User: The target is KRAB-A domain-containing protein 2-like, from Polyphaga.

Target sequence: MEKEEPLSDMKNRFNNRLTELVSVKSQNSQIFTKTAYMEMIKKVKNSKSKQTNKTPSDYQRLRRFDVMTIREVEKLIVPVKEDNVIKYYVHTEEIFDTLRDLHITIGHGGRNRMEKEVHSKFKNITREMIVIYLNLCMTCQKKH

Starting nanobody, numbered sequentially along the chain: EVQLVESGGGLVQAGGSLRLSCVASGISVEDYILAWYRQPPGNERDWVATILLENIAYADSVKGRFTVSRDNAKNTLYLQMNSLEPEDTATYYCWDHANQIWGQGTLVTVSS

Computed backbone of the complex, before any changes:
Amino acid sequence: MEKEEPLSDMKNRFNNRLTELVSVKSQNSQIFTKTAYMEMIKKVKNSKSKQTNKTPSDYQRLRRFDVMTIREVEKLIVPVKEDNVIKYYVHTEEIFDTLRDLHITIGHGGRNRMEKEVHSKFKNITREMIVIYLNLCMTCQKKH
Amino acid sequence: EVQLVESGGGLVQAGGSLRLSCVASGISVEDYILAWYRQPPGNERDWVATILLENIAYADSVKGRFTVSRDNAKNTLYLQMNSLEPEDTATYYCWDHANQIWGQGTLVTVSS
Repeated sequence: MEKEEPLSDMKNRFNNRLTELVSVKSQNSQIFTKTAYMEMIKKVKNSKSKQTNKTPSDYQRLRRFDVMTIREVEKLIVPVKEDNVIKYYVHTEEIFDTLRDLHITIGHGGRNRMEKEVHSKFKNITREMIVIYLNLCMTCQKKH
Repeated sequence: EVQLVESGGGLVQAGGSLRLSCVASGISVEDYILAWYRQPPGNERDWVATILLENIAYADSVKGRFTVSRDNAKNTLYLQMNSLEPEDTATYYCWDHANQIWGQGTLVTVSS
């Protein structure tokens, strides 16, 4: 019976720790709920659709964000530069699963490996979020 | 476009209670990361509490005395403050994390 919910319990503990982390983090870390993320997508698309008379807010927004459609799903990204590197923004409701899936993919690698992989793909997942996840991973904790 | 307006501050005796309100416009209190901060006179702004969907976190200094809640129909975030102490005297601010916007604040004074 206890094994039926280990993932949901782990996710709940991650989200509690995330709530504390967001509360004390620098204002430079821009993290969104799913609703706020979807609203930012709408705002970015609106700012892009203006042919003239963009406001300062529009320019500031477009400097930081763009929208890309992947398999019919719209994603918030960092504007692609000449190096063609794509970095994604995530929302709070997908951070845990994102970290879990990536960690499994790299064979339960340690913090340095995890940071390298996460930061190559994601803009707004911080080192501290990665540490929270790794401290909750049962496979890594059993290894000592 | 996004606006946060705090109210409910005032003068209260030590041991008393007060409920602060933060009325939001341009966002839904149900779906945004919102927080309470306070700035004691002559000091820096201190974190008090944060609500992220169903999760609520509190600073150690207020745990057990302060409670955050929402009224989604009124689009209002509340801070219920019980067992108030003179050290709780501060201007209290509501914060929208996604839009990086502060409210104007409401003053709470706790007398001995």

Model: All the structures and binding effects described here are computed predictions, not laboratory measurements.

User: The first trial changes the binder's leucine 53 to glutamate, asparagine 55 to leucine and alanine 98 to glycine. Leu53 touches target Thr33 and Glu93, Asn55 touches target Asn15 and Thr19, and Ala98 meets target Phe32 while its backbone hydrogen-bonds to target Gln30. What happens?

Model: The variant comes out far behind in the prediction, with no reliable placement on the target. No single replacement can be blamed, and the starting design remains the parent, the best so far.

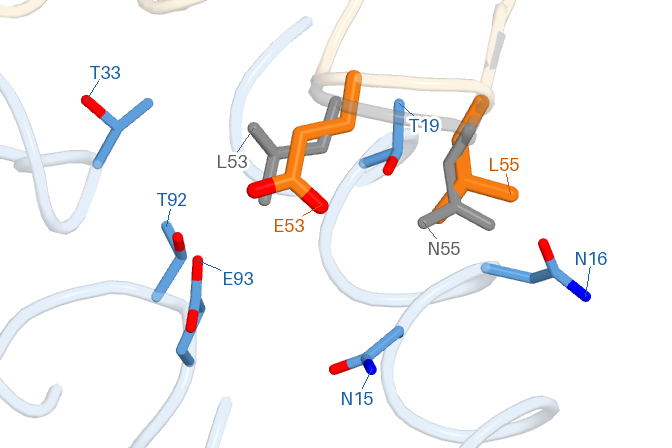
Asparagine 55 to leucine and leucine 53 to glutamate near target Thr19, Thr33 and Glu93, with old side chains gray, new ones orange and target residues blue. These views use one predicted model apiece and draw its polar contacts as dashes; the text goes by what most predictions agree on, which may be fewer bonds.

User: What about tyrosine 32 to tryptophan? This CDR1 tyrosine rests against target Ala36.

Model: The prediction puts it far behind the parent, and its binding position is uncertain. Tryptophan's larger ring system may fit poorly against this target helix.

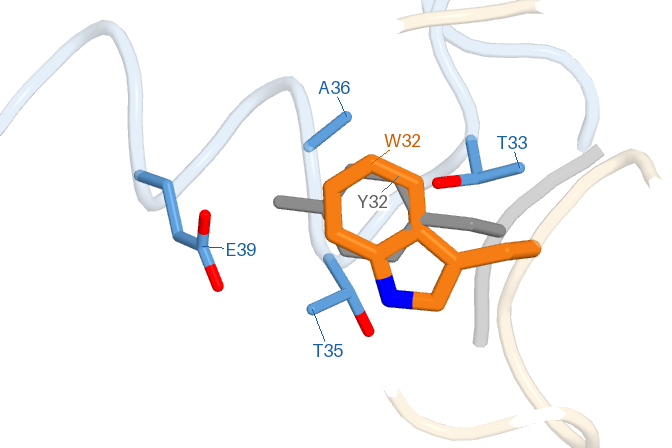
Tyrosine 32 to tryptophan, with target Thr35, Ala36 and Glu39.

User: And alanine 98 to serine, at the CDR3 position that meets target Gln30 and Phe32?

Model: It comes out about level in the prediction, so the parent stays. Serine keeps the backbone bond to target Gln30 and hydrogen-bonds to the backbone of target Ile31, but loses the Phe32 contact. The gain and loss may cancel.

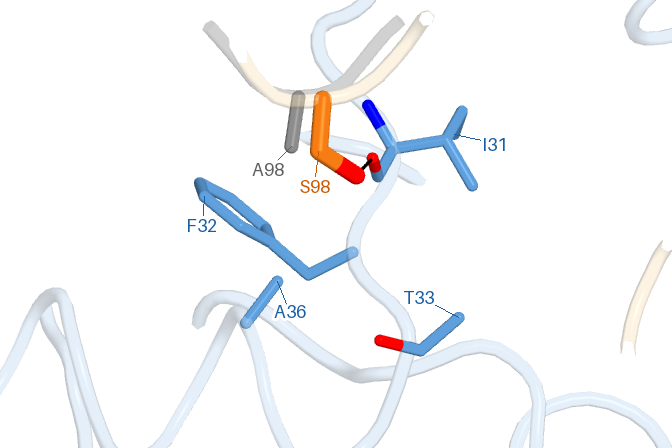
Alanine 98 to serine, with target Ile31 and Phe32.

User: Next come tyrosine 32 to leucine and leucine 52 to serine. Tyr32 touches target Ala36, and Leu52 in CDR2 touches target Thr19 and Thr92.

Model: This pair lands far behind in the prediction, without a dependable arrangement of the complex. Both replacements shrink a contacting side chain, so lost packing is plausible at either site.

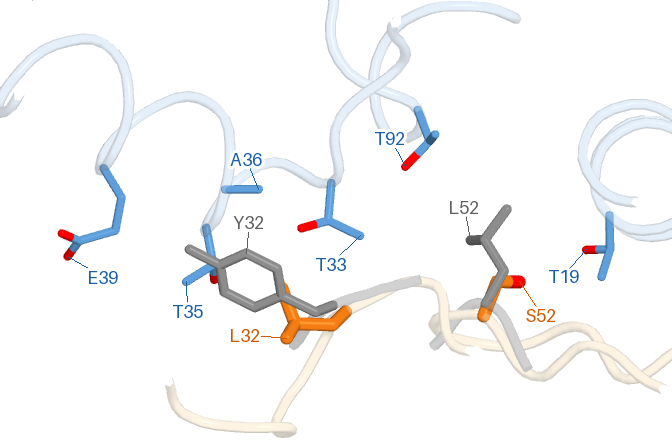
Leucine 52 to serine and tyrosine 32 to leucine, overlaid on the parent's pose near target Thr19, Thr92 and Ala36.

User: How about alanine 35 to glutamine, leucine 53 to glutamate and asparagine 99 to aspartate? Ala35 has no steady contact, Leu53 touches target Thr33 and Glu93, and Asn99 hydrogen-bonds to target Lys43.

Model: Together they come out ahead in the prediction, and all three enter the new parent. Gln35 hydrogen-bonds to target Ser26, and Asp99 forms a salt bridge with target Lys43. These gains may outweigh putting Glu53 near the like charge of target Glu93, though no replacement is isolated.

The binder also shifts. Its Glu1 gains a hydrogen bond to target Ser57, its Tyr37 and Thr50 lose their earlier bonds to target Ser23, and its Leu52 leaves target Thr92.

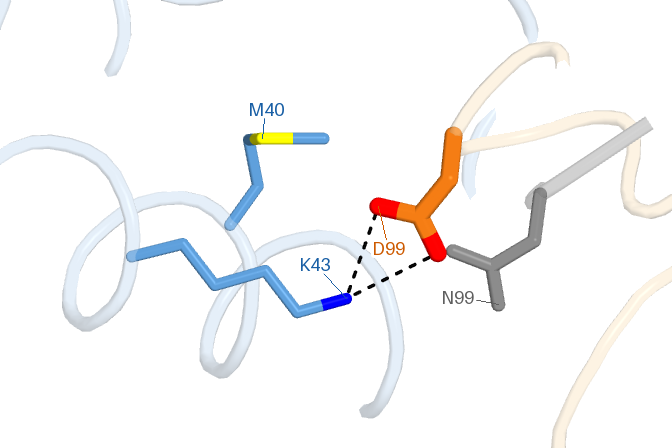
Asparagine 99 to aspartate, with target Met40 and Lys43.

User: From that parent, what about tyrosine 32 to isoleucine, alanine 57 to tyrosine and aspartate 99 to isoleucine? The old residues meet target Ala36, Ser23 and Lys43, respectively.

Model: The prediction leaves this variant far behind and cannot place it with confidence. Isoleucine cannot make the salt bridge, but losing the ring at 32 or adding bulk at 57 could also matter.

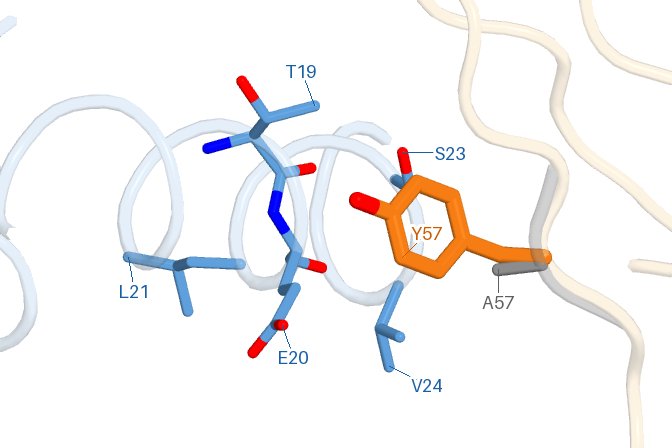
Alanine 57 to tyrosine, overlaid on the parent's pose near target Glu20, Ser23 and Val24.

User: What does threonine 50 to glutamine do? Thr50 in CDR2 lies against target Ser23 and now hydrogen-bonds to its backbone.

Model: It falls far behind in the prediction, with no settled binding position. Glutamine can also form hydrogen bonds, but it may be too long for a spot so close to the target helix.

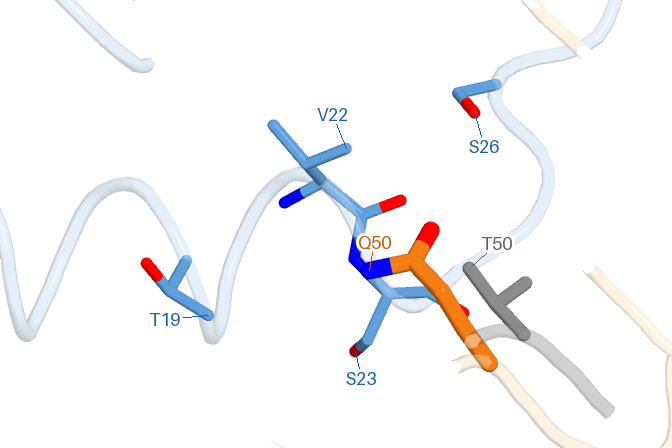
Threonine 50 to glutamine, with target Val22, Ser23 and Ser26.

User: And aspartate 99 to proline, where the parent has its salt bridge to target Lys43?

Model: Proline comes out far behind in the prediction, and the complex is poorly defined. It removes the charge and constrains the CDR3 backbone, either of which could explain the result.

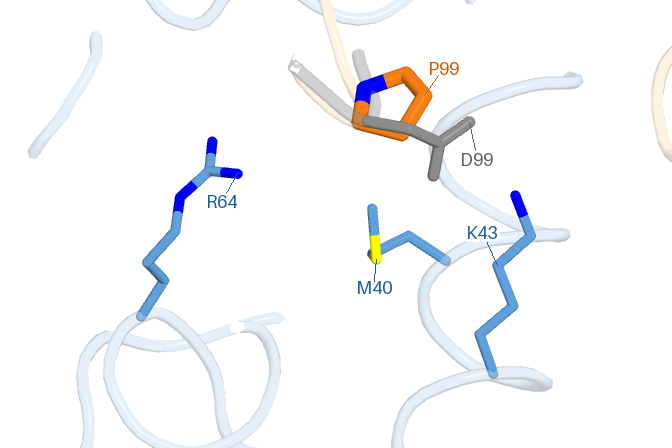
Aspartate 99 to proline, overlaid on the parent's pose near target Lys43 and Arg64.

User: What about tyrosine 32 to leucine by itself? The ring still rests on target Ala36.

Model: The parent stays, as leucine trails far behind in the prediction with no trustworthy placement. Since tryptophan also fared badly, the site seems to need more than a hydrophobic side chain, perhaps tyrosine's shape or hydroxyl.

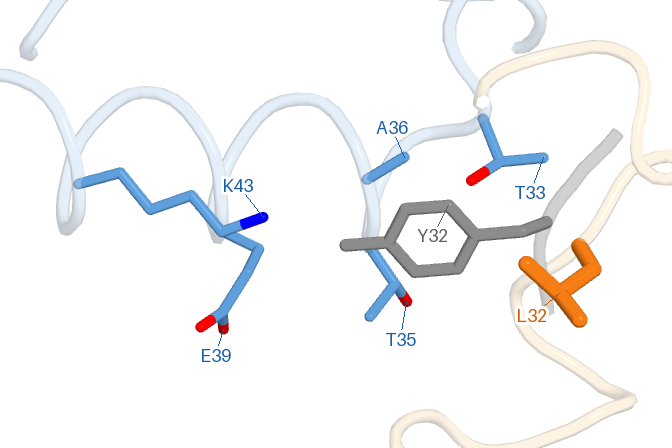
Tyrosine 32 to leucine, with target Ala36, Glu39 and Lys43.

User: Next are glycine 26 to leucine, tyrosine 32 to phenylalanine and alanine 57 to proline. Gly26 grazes target Lys43, Tyr32 meets target Ala36, and Ala57 meets target Ser23.

Model: In the prediction they finish far behind, and the binder's position is unresolved. Phenylalanine lacks only tyrosine's hydroxyl, but replacing a glycine or introducing a proline can strain a backbone, so this does not establish that the hydroxyl is needed.

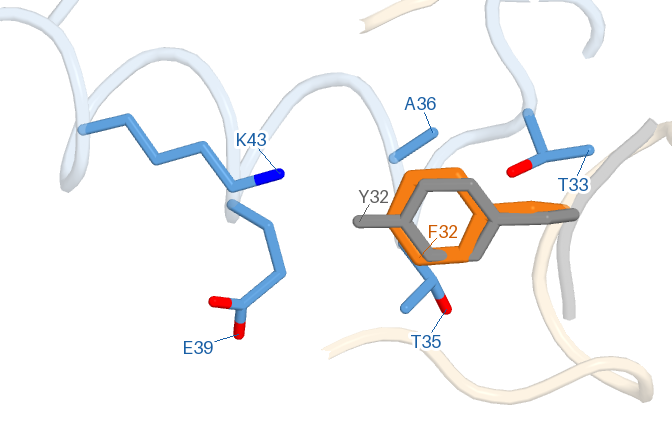
Tyrosine 32 to phenylalanine, overlaid on the parent's pose near target Ala36, Glu39 and Lys43.

User: How does threonine 50 to tyrosine fare, at the contact with target Ser23?

Model: It comes out far behind in the prediction, with no clear way of docking. As with glutamine, a larger side chain probably lacks room.

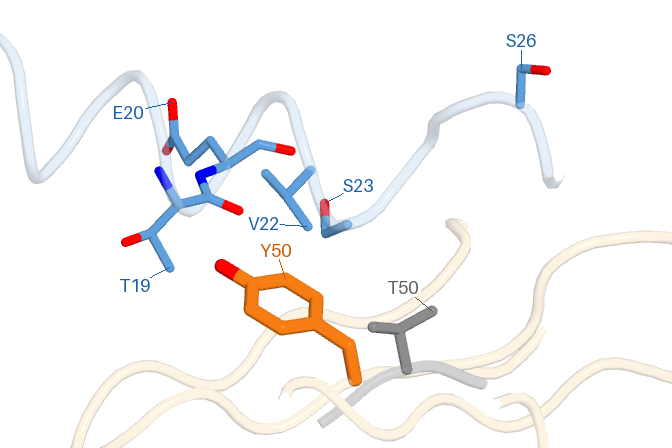
Threonine 50 to tyrosine, with target Thr19, Val22 and Ser23.

User: And glycine 26 to alanine with threonine 50 to phenylalanine? Gly26 brushes target Lys43, and Thr50 bonds to target Ser23.

Model: The prediction ranks the pair far behind and yields no reliable complex. That fits crowding at position 50, although the alanine may contribute.

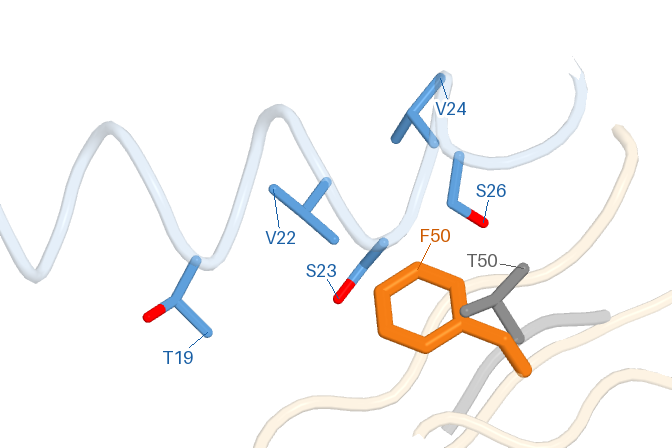
Threonine 50 to phenylalanine, overlaid on the parent's pose near target Val22, Ser23 and Ser26.

User: What about leucine 52 to isoleucine and histidine 97 to leucine? Leu52 touches target Thr19 and Val22. His97 in CDR3 touches target Ser26 and Ile31 and hydrogen-bonds to the backbone at target Ser26 and Ser29.

Model: This variant comes out ahead in the prediction and becomes the parent. Ile52 lightly contacts target Thr19, Val22 and Ser23, while Leu97 gives up the hydrogen bonds and nestles against target Gln27 and Ser29.

Elsewhere, the binder's Tyr32 now touches and hydrogen-bonds to target Glu39, its Tyr37 bonds to the backbone of target Gln27, and its Glu1 loses its bond to target Ser57. The benefit may come from a better overall fit, and neither replacement can take the credit alone.

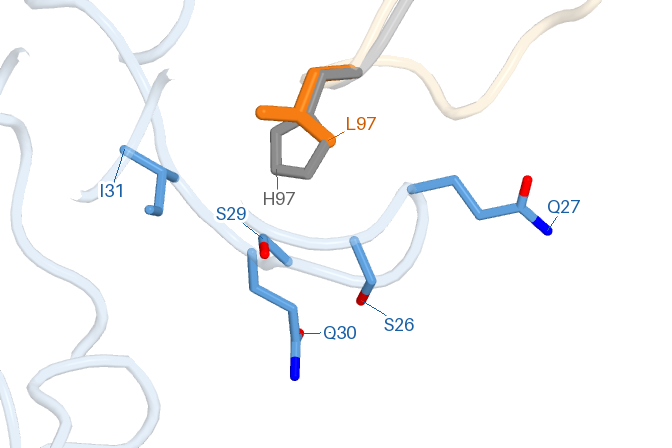
Histidine 97 to leucine, with target Ser26, Gln27, Ser29 and Ile31.

User: Then come aspartate 31 to tyrosine and asparagine 55 to glutamate. Asp31 in CDR1 touches target Thr35 and bonds through its backbone to target Thr33, while Asn55 touches target Thr19.

Model: They drop far behind the parent in the prediction, leaving the binding position in doubt. Either the bulk at 31 or the added charge at 55 could be responsible.

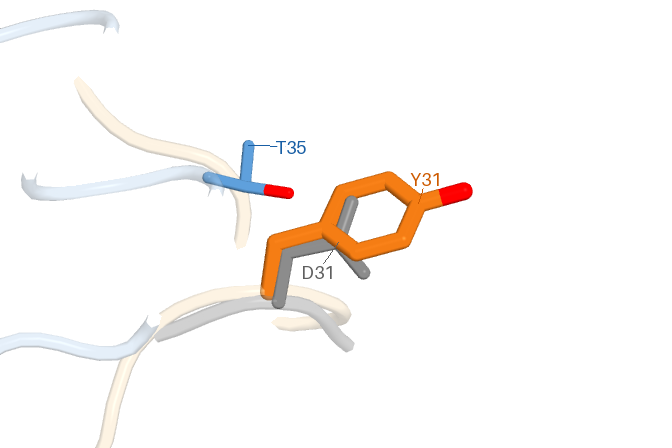
Aspartate 31 to tyrosine, with target Thr35.

User: And aspartate 31 to histidine alone, at that same contact with target Thr33 and Thr35?

Model: Histidine comes out ahead in the prediction and is carried into the new parent. It keeps the same backbone bond and the same contact with target Thr35, so the contacts do not explain the gain. Removing a negative charge might help.

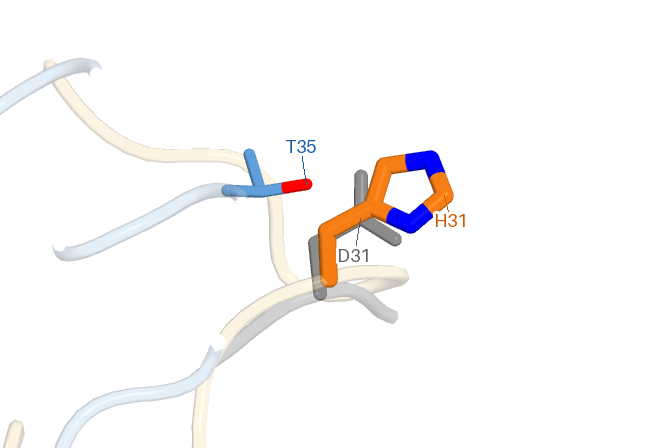
Aspartate 31 to histidine, with target Thr35.

User: What about tyrosine 32 to isoleucine, alanine 57 to aspartate and leucine 97 to phenylalanine? Tyr32 now touches target Ala36 and Glu39 and hydrogen-bonds to target Glu39 and Lys43. Ala57 skims target Ser23, and Leu97 meets target Gln27 and Ser29.

Model: The combination ends up far behind in the prediction, with no convincing placement. Isoleucine cannot make tyrosine's side-chain hydrogen bonds, a plausible cost, but the other replacements may also hurt.

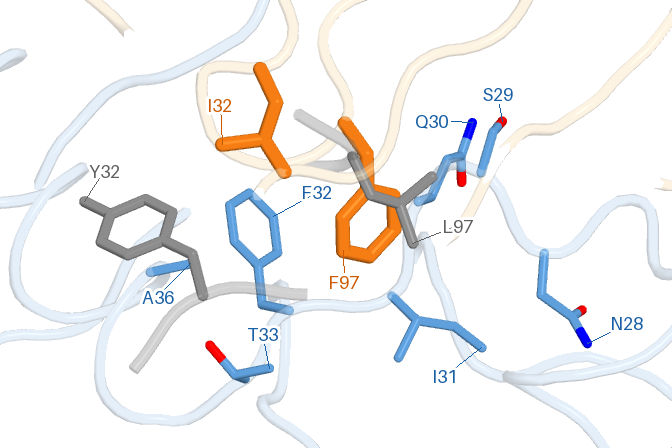
Leucine 97 to phenylalanine and tyrosine 32 to isoleucine, with target Ser29, Ile31 and Ala36.

User: Which design is best overall?

Model: The current parent, which comes out far ahead of the start in the prediction and has a confidently modelled interface. It carries His31, Gln35, Ile52, Glu53, Leu97 and Asp99.

Final sequence: EVQLVESGGGLVQAGGSLRLSCVASGISVEHYILQWYRQPPGNERDWVATIIEENIAYADSVKGRFTVSRDNAKNTLYLQMNSLEPEDTATYYCWDLADQIWGQGTLVTVSS

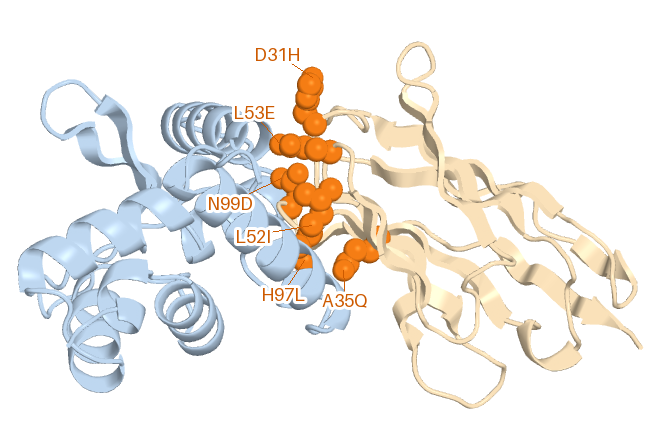
The whole final complex, with the target pale blue, the binder pale orange and side chains that differ from the start as orange spheres.

User: What does this target want from a binder?

Model: The predictions favor tyrosine at binder position 32, lying against target Ala36 and hydrogen-bonding to target Glu39 and Lys43, with aspartate at 99 pairing with that lysine. Nearby, they favor histidine over aspartate at 31, against target Thr35, while the binder's Ile33 meets target Ile31 and Thr33.

Along the target helix bearing Thr19, Val22 and Ser23, the favored design uses a small threonine at 50, an aliphatic isoleucine at 52 and the framework's Trp47. Target Gln27, in the following loop, is met by the binder's Tyr37, Trp95, Leu97 and Trp102, with Tyr37 and Trp95 bonding to its backbone. The binder's Ala98 touches target Phe32 and, with Gln100, reaches target Arg64; serine at 98 made little difference earlier.

The predictions argue against tryptophan or leucine at 32, larger side chains at 50 and proline at 99. Replacements at 26, 55 and 57 appear only in combinations that fell behind, so their own effects are unknown. The binder's Glu53 still sits near target Glu93, and that pairing of like charges is best read as tolerated, with no evidence that it helps.